The target was a bacterial YdhG-like domain-containing protein: MDISEQVEAYLVGLPEPKQADLRQVHARMLSDFPDSRLWFTDGTNEEGKVVANPNIGYGVFALTYADGSSREFYRVGMSANSSGISVYVLGLDDKTYLSRTYGAEIGKASVTGYCIKFTRLSAIDADVLHAAMSHGMTIDHTA

The starting binder was a nanobody: QVQLQESGGGLVQAGGSLRLSCAASGNTSDILEMGWYRQAPGKEREFVAAIFPGVGAFYADSVKGRFTISRDNAKNTVYLQMNSLKPEDTAVYYCASDRGKYWGQGTQVTVSS

In silico complex, binder last:
């Protein structure tokens, strides 16, 4: 099953209104970043045990560990869970950037160093959320 | 500031198991990722495993299927369950946050044949 089919199967399984909220965010990301890599992680480890929520991923960067080794991973992730919707902006060096830049304008959300979490898309400014996700897609990791 | 405190190291026979713990304290809202590294005698420090809360866990090829990183639901503590231990796993194991921004003191794991 290709990645797009895995994403659709995931979305179909979500209860409303989360399904509609994730579909709206996902569609906008596909529209603005049509050539970026799409990912789906089902939250299982290599033993098949569930260790995280499933994530839809967008874009790609080199995730580098302290020993200098690296692997490719997604720049921006999105997941539904029991308490809401989480958007992950990975690769940020400044742990205050999301909060300083988007926290006052985004609405009813929890904003941490790499995660924006909200219950409903209607409780936040969708344009501000998209701006934060777009920032994650365009970060210059070499600068 | 973040402080990391490791525990659970020791001497174990090959084929045995150990569970390492790493408790984080201080300004833990700054932690984006936690992981384990190890340094064997005469070798460079190497990546073992990492966990990004909400995102997933990652492992070095040499430990896949034998080691499992996990996080306590209350947060701020990560674990490394080490099964089927080999003499090659003998090393000082270090907890780190955010790919090396903060480090623990290290805990010795010795696997005897």
């Amino acid at each position: 099953m290709d990645i797009s089919e895995q994403v659709e199967a995931y979305l179909v399984g979500l209860p409303e209104p989360k399904q509609a909220d994730l579909r709206q965010v996902h569609a906008r990301m596909l529209s603005d970043f049509p050539d970026s890599r799409l990912w789906f992680t089902d939250g299982t480890n290599e033993e098949g045990k569930v260790v995280a929520n499933p994530n839809i991923g967008y874009g790609v960067f080199a995730l580098t560990y302290a020993d200098g080794s690296s692997r490719e991973f997604y720049r921006v992730g999105m997941s539904a869970n029991s308490s809401g919707i989480s958007v992950y902006v990975l690769g940020l060096d400044d742990k205050t950037y999301l909060s300083r830049t988007y926290g006052a304008e985004i609405g009813k959300a929890s904003v941490t160093g790499y995660c924006i979490k909200f219950t409903r898309l209607s409780a936040i400014d969708a344009d501000v959320l998209h701006a934060a996700m777009s920032h994650g897609m365009t970060i210059d990791h070499t600068a | 500031q973040v402080q990391l405190q490791e525990s659970g190291g020791g001497l174990v026979q090959a084929g045995g198991s150990l569970r390492l713990s790493c408790a984080a304290s201080g300004n833990t809202s700054d932690i984006l990722e936690m992981g384990w590294y190890r340094q064997a005698p005469g070798k460079e420090r190497e990546f073992v495993a990492a966990i990004f809360p909400g995102v997933g866990a990652f492992y070095a090829d040499s430990v896949k299927g034998r080691f499992t990183i996990s996080r306590d639901n209350a947060k701020n503590t990560v674990y490394l369950q080490m099964n089927s231990l080999k003499p090659e796993d003998t090393a000082v194991y270090y907890c780190a946050s955010d790919r090396g921004k903060y480090w623990g003191q290290g805990t010795q794991v010795t696997v005897s044949s």

The site comprised target strand residues, including L63, Y65, R71, F73 and Y88, and loop residues such as K95 and Y114. The binder's CDR1 faced K95 and Y114, CDR2 covered F73 and Y88, and CDR3 reached Y65 and K95. Numbering is sequential along each chain, not by an antibody scheme.

All structures and binding outcomes here were computed, and none came from an assay. Each trial altered the baseline, the best design up to that point.

## Trial 1

In predicted binding, D30->T, F58->Y and D98->Q were a large step backward from the baseline. No reliable complex emerged. In CDR2, F58 had rested against target R71 and F73, where an added hydroxyl might fit poorly. In CDR3, glutamine could not reproduce D98's salt bridge to target K95.

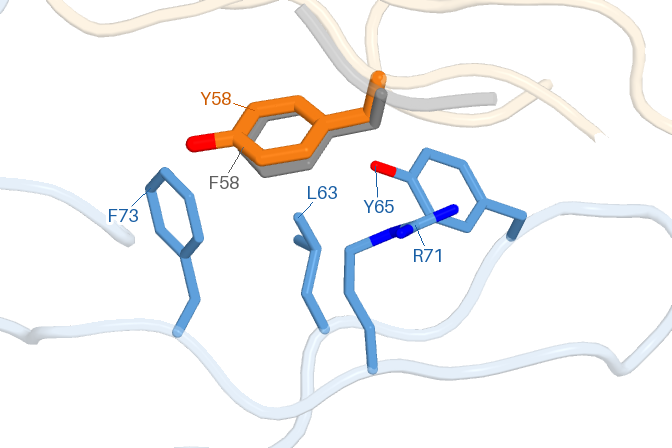
F58->Y near target R71 and F73, with the old side chain gray, the new one orange and target residues blue. Each close-up shows one of several predicted models, with close polar atoms joined by dashes; the discussion ignores those that don't recur across predictions.

## Trial 2

The F52->L, G54->V, G56->S and D98->E variant was a much weaker predicted binder than the baseline. Its placement was uncertain. F52 had touched target L63, while G54's backbone had hydrogen-bonded to target N55 and Y88. A branched valine may have crowded that close approach.

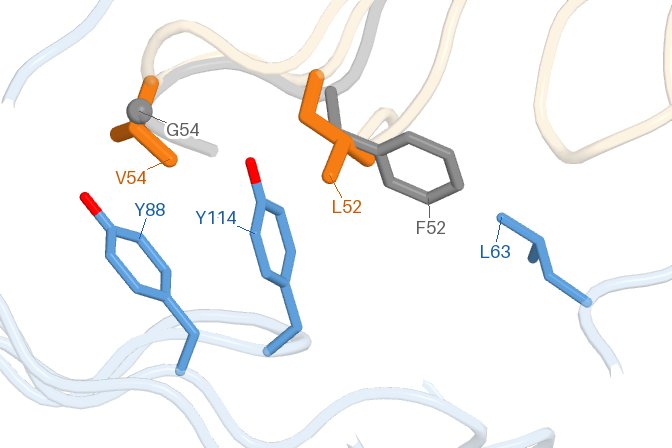
G54->V and F52->L, overlaid on the baseline pose, with target L63, Y88 and Y114.

## Trial 3

Engineered into the baseline, I31->L, V55->L, F58->Y and R99->G greatly loosened predicted binding. The variant found no convincing position. Glycine removed the CDR3 arginine that had lain against target L63 and Y65, but the accompanying swaps prevented assigning a cause.

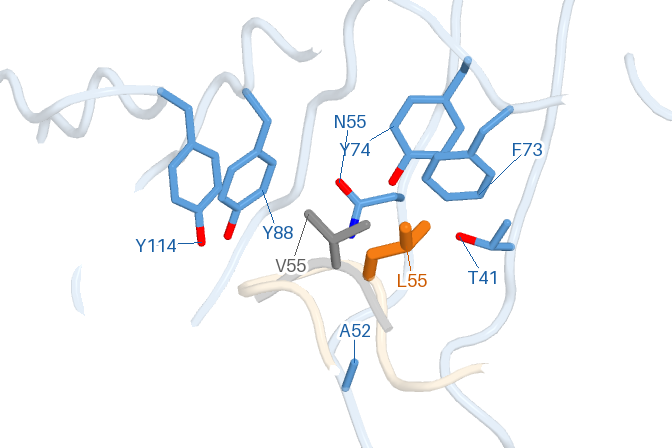
V55->L, overlaid on the baseline pose, among target F73, Y74 and Y88.

## Trial 4

After D30->E, G54->Q and F58->H, the binder was expected to hold the target far more loosely than the baseline did. No dependable structure resulted. Glutamine added bulk where the binder's backbone had met the target, and histidine offered target F73 a smaller, more polar ring. Either could have contributed.

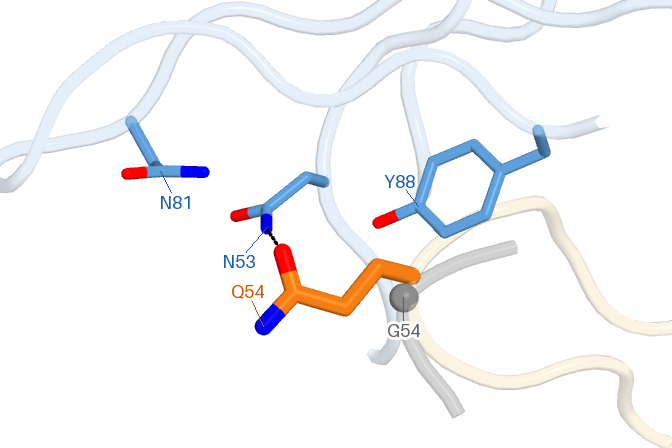
G54->Q beside target N53, N81 and Y88.

## Trial 5

In predicted binding, D30->T was neither a gain nor a loss. This CDR1 residue kept its backbone hydrogen bond to target K95, and threonine also leaned against the lysine. The negative charge appeared dispensable, suggesting that this swap alone had not caused the loss in trial 1. The baseline kept D30.

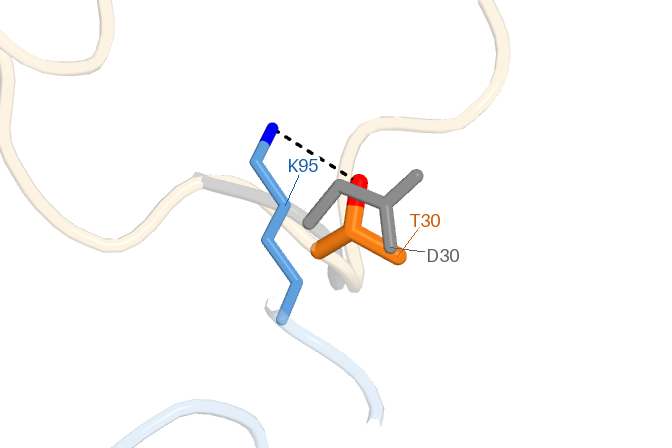
D30->T beside target K95.

## Trial 6

The L32->M, G54->P, V55->I and F58->L variant was a far weaker predicted binder than the baseline. Proline, which has no backbone NH, touched target Y88 but lost glycine's hydrogen bonds. L58 only grazed target R71 and no longer reached F73. M32 shifted from target K95 and G113 toward L90, and I55 from Y88 toward Y74.

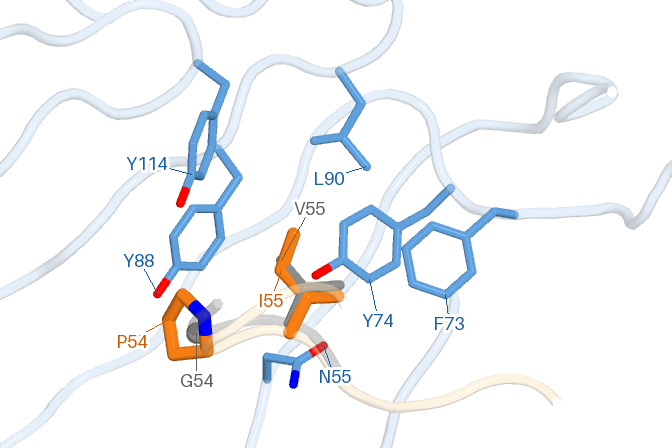
V55->I and G54->P with target N55, F73, Y74 and Y88.

## Trial 7

Together, F52->A, F58->N, R99->Y and G100->T sharply loosened predicted binding. The complex could not be modelled with confidence. The CDR2 swaps removed rings that had met target L63, R71 and F73, so lost nonpolar surface was a plausible cause, as was the replacement of R99.

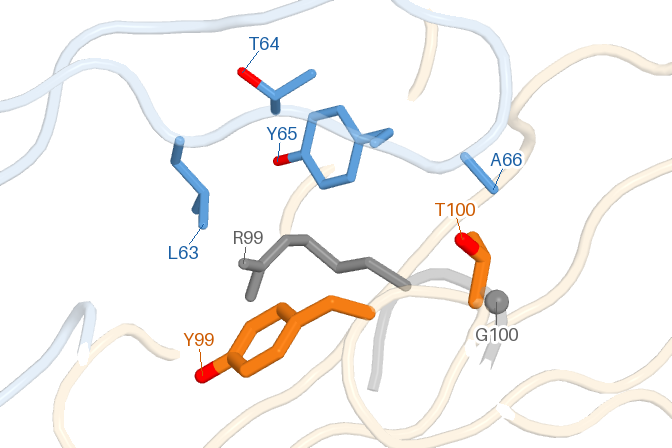
R99->Y and G100->T, overlaid on the baseline pose, beside target L63 through A66.

## Trial 8

After D30->Q, G54->K and G100->D, the predicted hold on the target was much looser than the baseline's. No trustworthy pose remained. Both glycines had sat near the target, G54 at N55 and Y88 and G100 at A66, and charged side chains may have been hard to accommodate there.

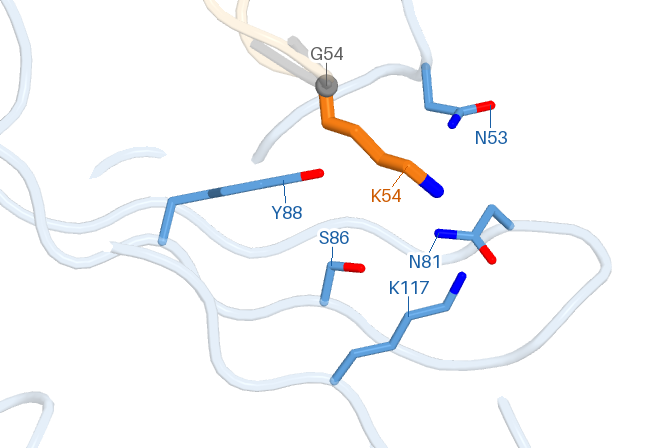
G54->K, overlaid on the baseline pose, near target N53, Y88 and K117.

## Trial 9

In predicted binding, F52->H, Y59->L and R99->L left the design about level with the baseline. H52 stayed against target L63 and added a hydrogen bond to Y65, while L59 lost the backbone bond to target R71. L99 gave up arginine's contacts with target L63 and T64 but still covered Y65. Gains may have offset losses, and the swaps were not retained.

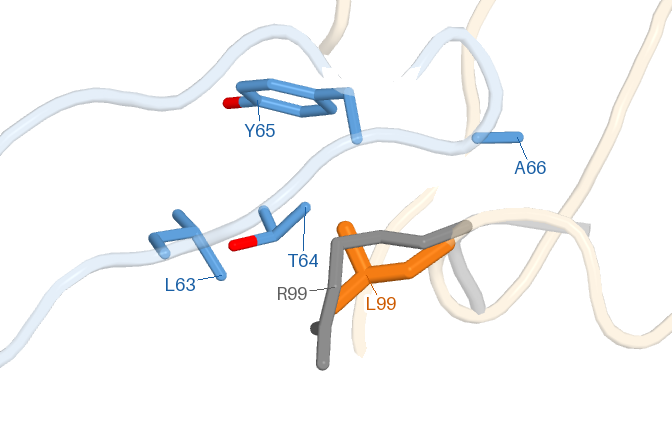
R99->L with target L63, T64 and Y65.

## Trial 10

The V55->I variant was a stronger predicted binder and became the baseline. Like valine, isoleucine nestled against target F73 and Y88, and its extra carbon may have filled that aromatic patch better. Elsewhere, binder D30 gained a hydrogen bond to the backbone of target G113 and L32 reached target L90, although Y59 lost its bond to target R71.

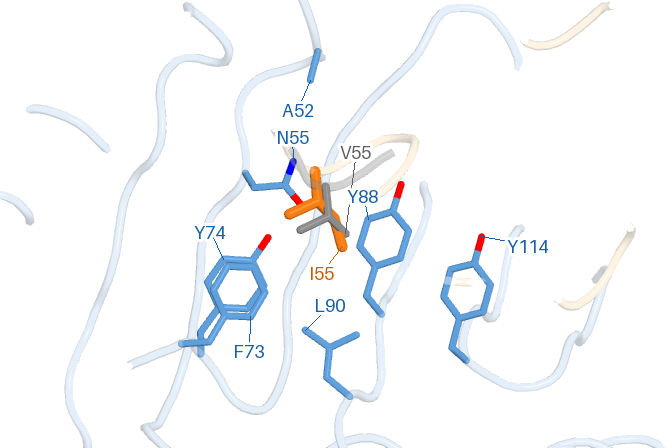
V55->I among target F73, Y88 and L90.

## Trial 11

Introduced into the new baseline, P53->S, F58->L, D98->T and G100->W greatly loosened predicted binding. The model gave no credible arrangement. The swaps removed both the ring facing target F73 and the charge paired with K95, and placed a bulky tryptophan near target A66.

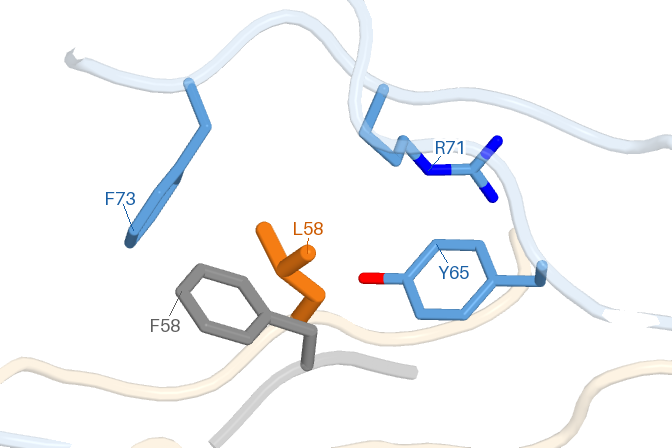
F58->L with target Y65, R71 and F73.

## Trial 12

After I31->F, L32->M, G54->S and I55->P, the binder was expected to grip far more loosely than the baseline. Yet S54 hydrogen-bonded to target N55 and Y74, and F31's backbone to Y114. P55 kept target F73 but left Y88 for T41 and Y74. The contacts did not readily explain the loss, though altered CDR2 geometry was a possibility.

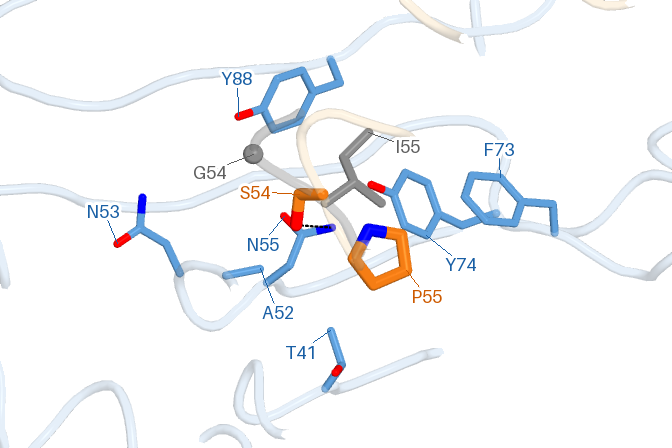
I55->P and G54->S with target T41, N55, F73, Y74 and Y88.

## Trial 13

In predicted binding, L32->D, P53->S, I55->V and F58->L were a major step backward. D32 formed a salt bridge with target K95 but lost contact with L90, and L58 traded target R71 for Y65. S53's backbone bonded to target Y114, and V55 still met F73 and Y88. The new salt bridge may not have repaid the cost of stripping water from an aspartate, or of losing F58.

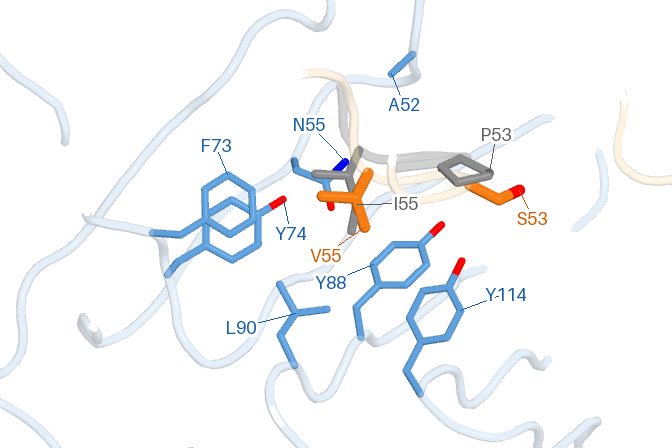
I55->V and P53->S with target F73, Y88 and Y114.

## Trial 14

The L32->N, P53->I and A57->V variant was a stronger predicted binder and became the baseline. In CDR1, N32 gave up target L90 but stayed against Y114 and hydrogen-bonded to its backbone. In CDR2, V57 made a new contact with target V51, while I53, like proline, only brushed Y88. Added polar and nonpolar contacts could both have helped, but no swap was tested alone.

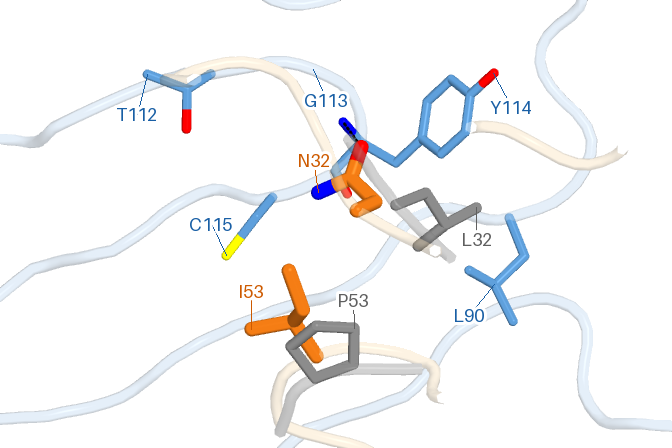
L32->N and P53->I near target L90, G113 and Y114.

## Trial 15

Added to this baseline, D30->E, G54->R and K101->R markedly loosened predicted binding. R54 lost glycine's backbone bonds to target N55 and Y88, and E30 lost aspartate's bond to target G113. R101 put positive charge near target K95, and N32's bond to Y114 disappeared. Bulk at position 54 may have displaced the loops.

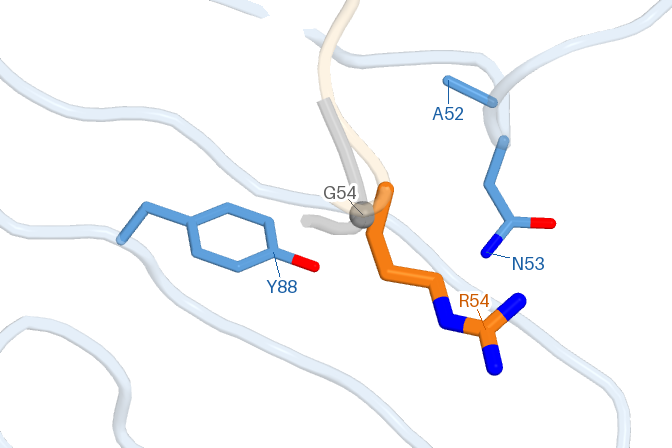
G54->R near target A52, N53 and Y88.

## Trial 16

After T28->I, F52->I, I53->P and I55->V, the binder was predicted to hold more tightly, and this variant became the baseline. I52 left target L63 and Y65 for Y114, to which the restored P53 made a backbone hydrogen bond. V55 kept isoleucine's contacts with target F73, Y88 and L90, and I28 stayed clear of the target. N32 lost its bond to Y114 but gained contact with K95. The benefit may have come from resettling around Y114, and isoleucine at 55 was evidently not essential.

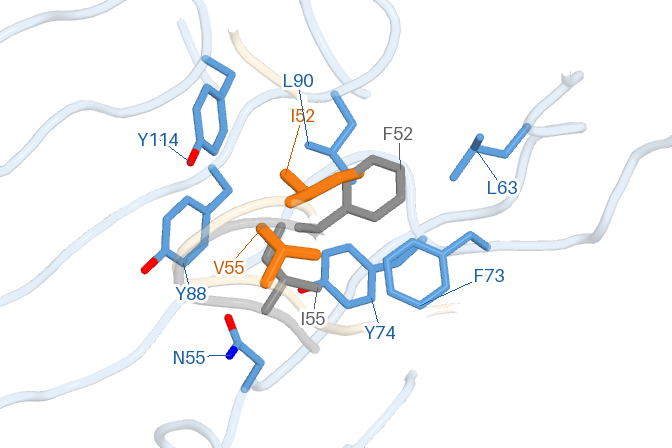
I55->V and F52->I with target L63, F73, Y88 and Y114.

## Trial 17

In predicted binding, R99->G alone was a large step backward. The binder no longer had a well-defined pose. Arginine had lain along target L63 and Y65 and hydrogen-bonded to the backbone of T64. Since leucine was tolerated in trial 9, albeit with other swaps, covering Y65 or restraining CDR3 probably mattered more than charge.

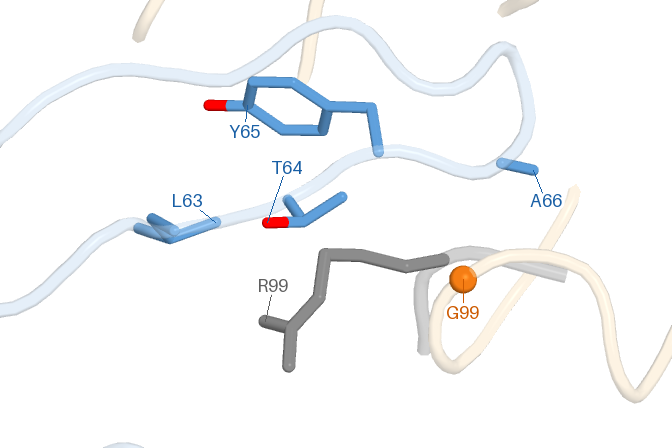
R99->G, overlaid on the baseline pose, with target L63, T64 and Y65.

## Trial 18

The D30->N, F58->I and D98->G variant was a much weaker predicted binder than the baseline. N30 remained peripheral and I58 still met target R71 and F73, but G98 lost the salt bridge to K95. Binder N32 also lost target K95 and G113, and Y59 its bond to R71. The missing charge pair was a plausible cause, though it was not isolated.

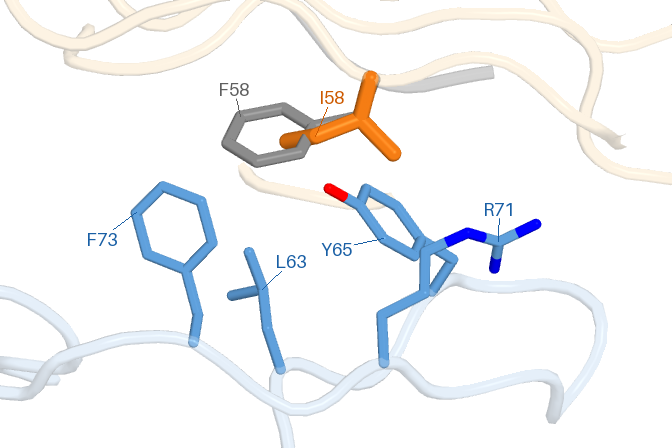
F58->I with target Y65, R71 and F73.

## The final design

The best design came from trial 16 and was predicted to bind far better than the start, with a confidently modelled interface. Its net swaps were T28->I, L32->N, F52->I and A57->V.

Its sequence was: QVQLQESGGGLVQAGGSLRLSCAASGNISDINEMGWYRQAPGKEREFVAAIIPGVGVFYADSVKGRFTISRDNAKNTVYLQMNSLKPEDTAVYYCASDRGKYWGQGTQVTVSS

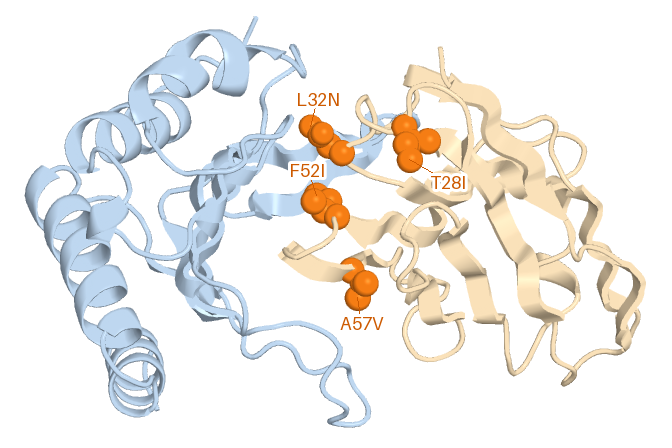
The final complex, with the target pale blue, the binder pale orange and side chains differing from the start as orange spheres.

The predictions favored valine or isoleucine at binder position 55 against target F73 and Y88, and a substantial side chain at 99, preferably arginine, over target Y65. The best design surrounded target Y114 with neutral N32, nonpolar I52 and the backbone of P53. Framework residues Y37, F47 and W103 covered target Y65 and A66, and K64 paired with target E46, though none of these was varied.

They also favored keeping glycine at 54 for its close backbone approach to target N55 and Y88, phenylalanine at 58 against R71 and F73, and aspartate at 98 opposite K95. Every variant replacing one of these fared far worse, although always alongside other swaps. Such replacements were best avoided, as was glycine at 99, the only swap that caused a large predicted loss when tested alone.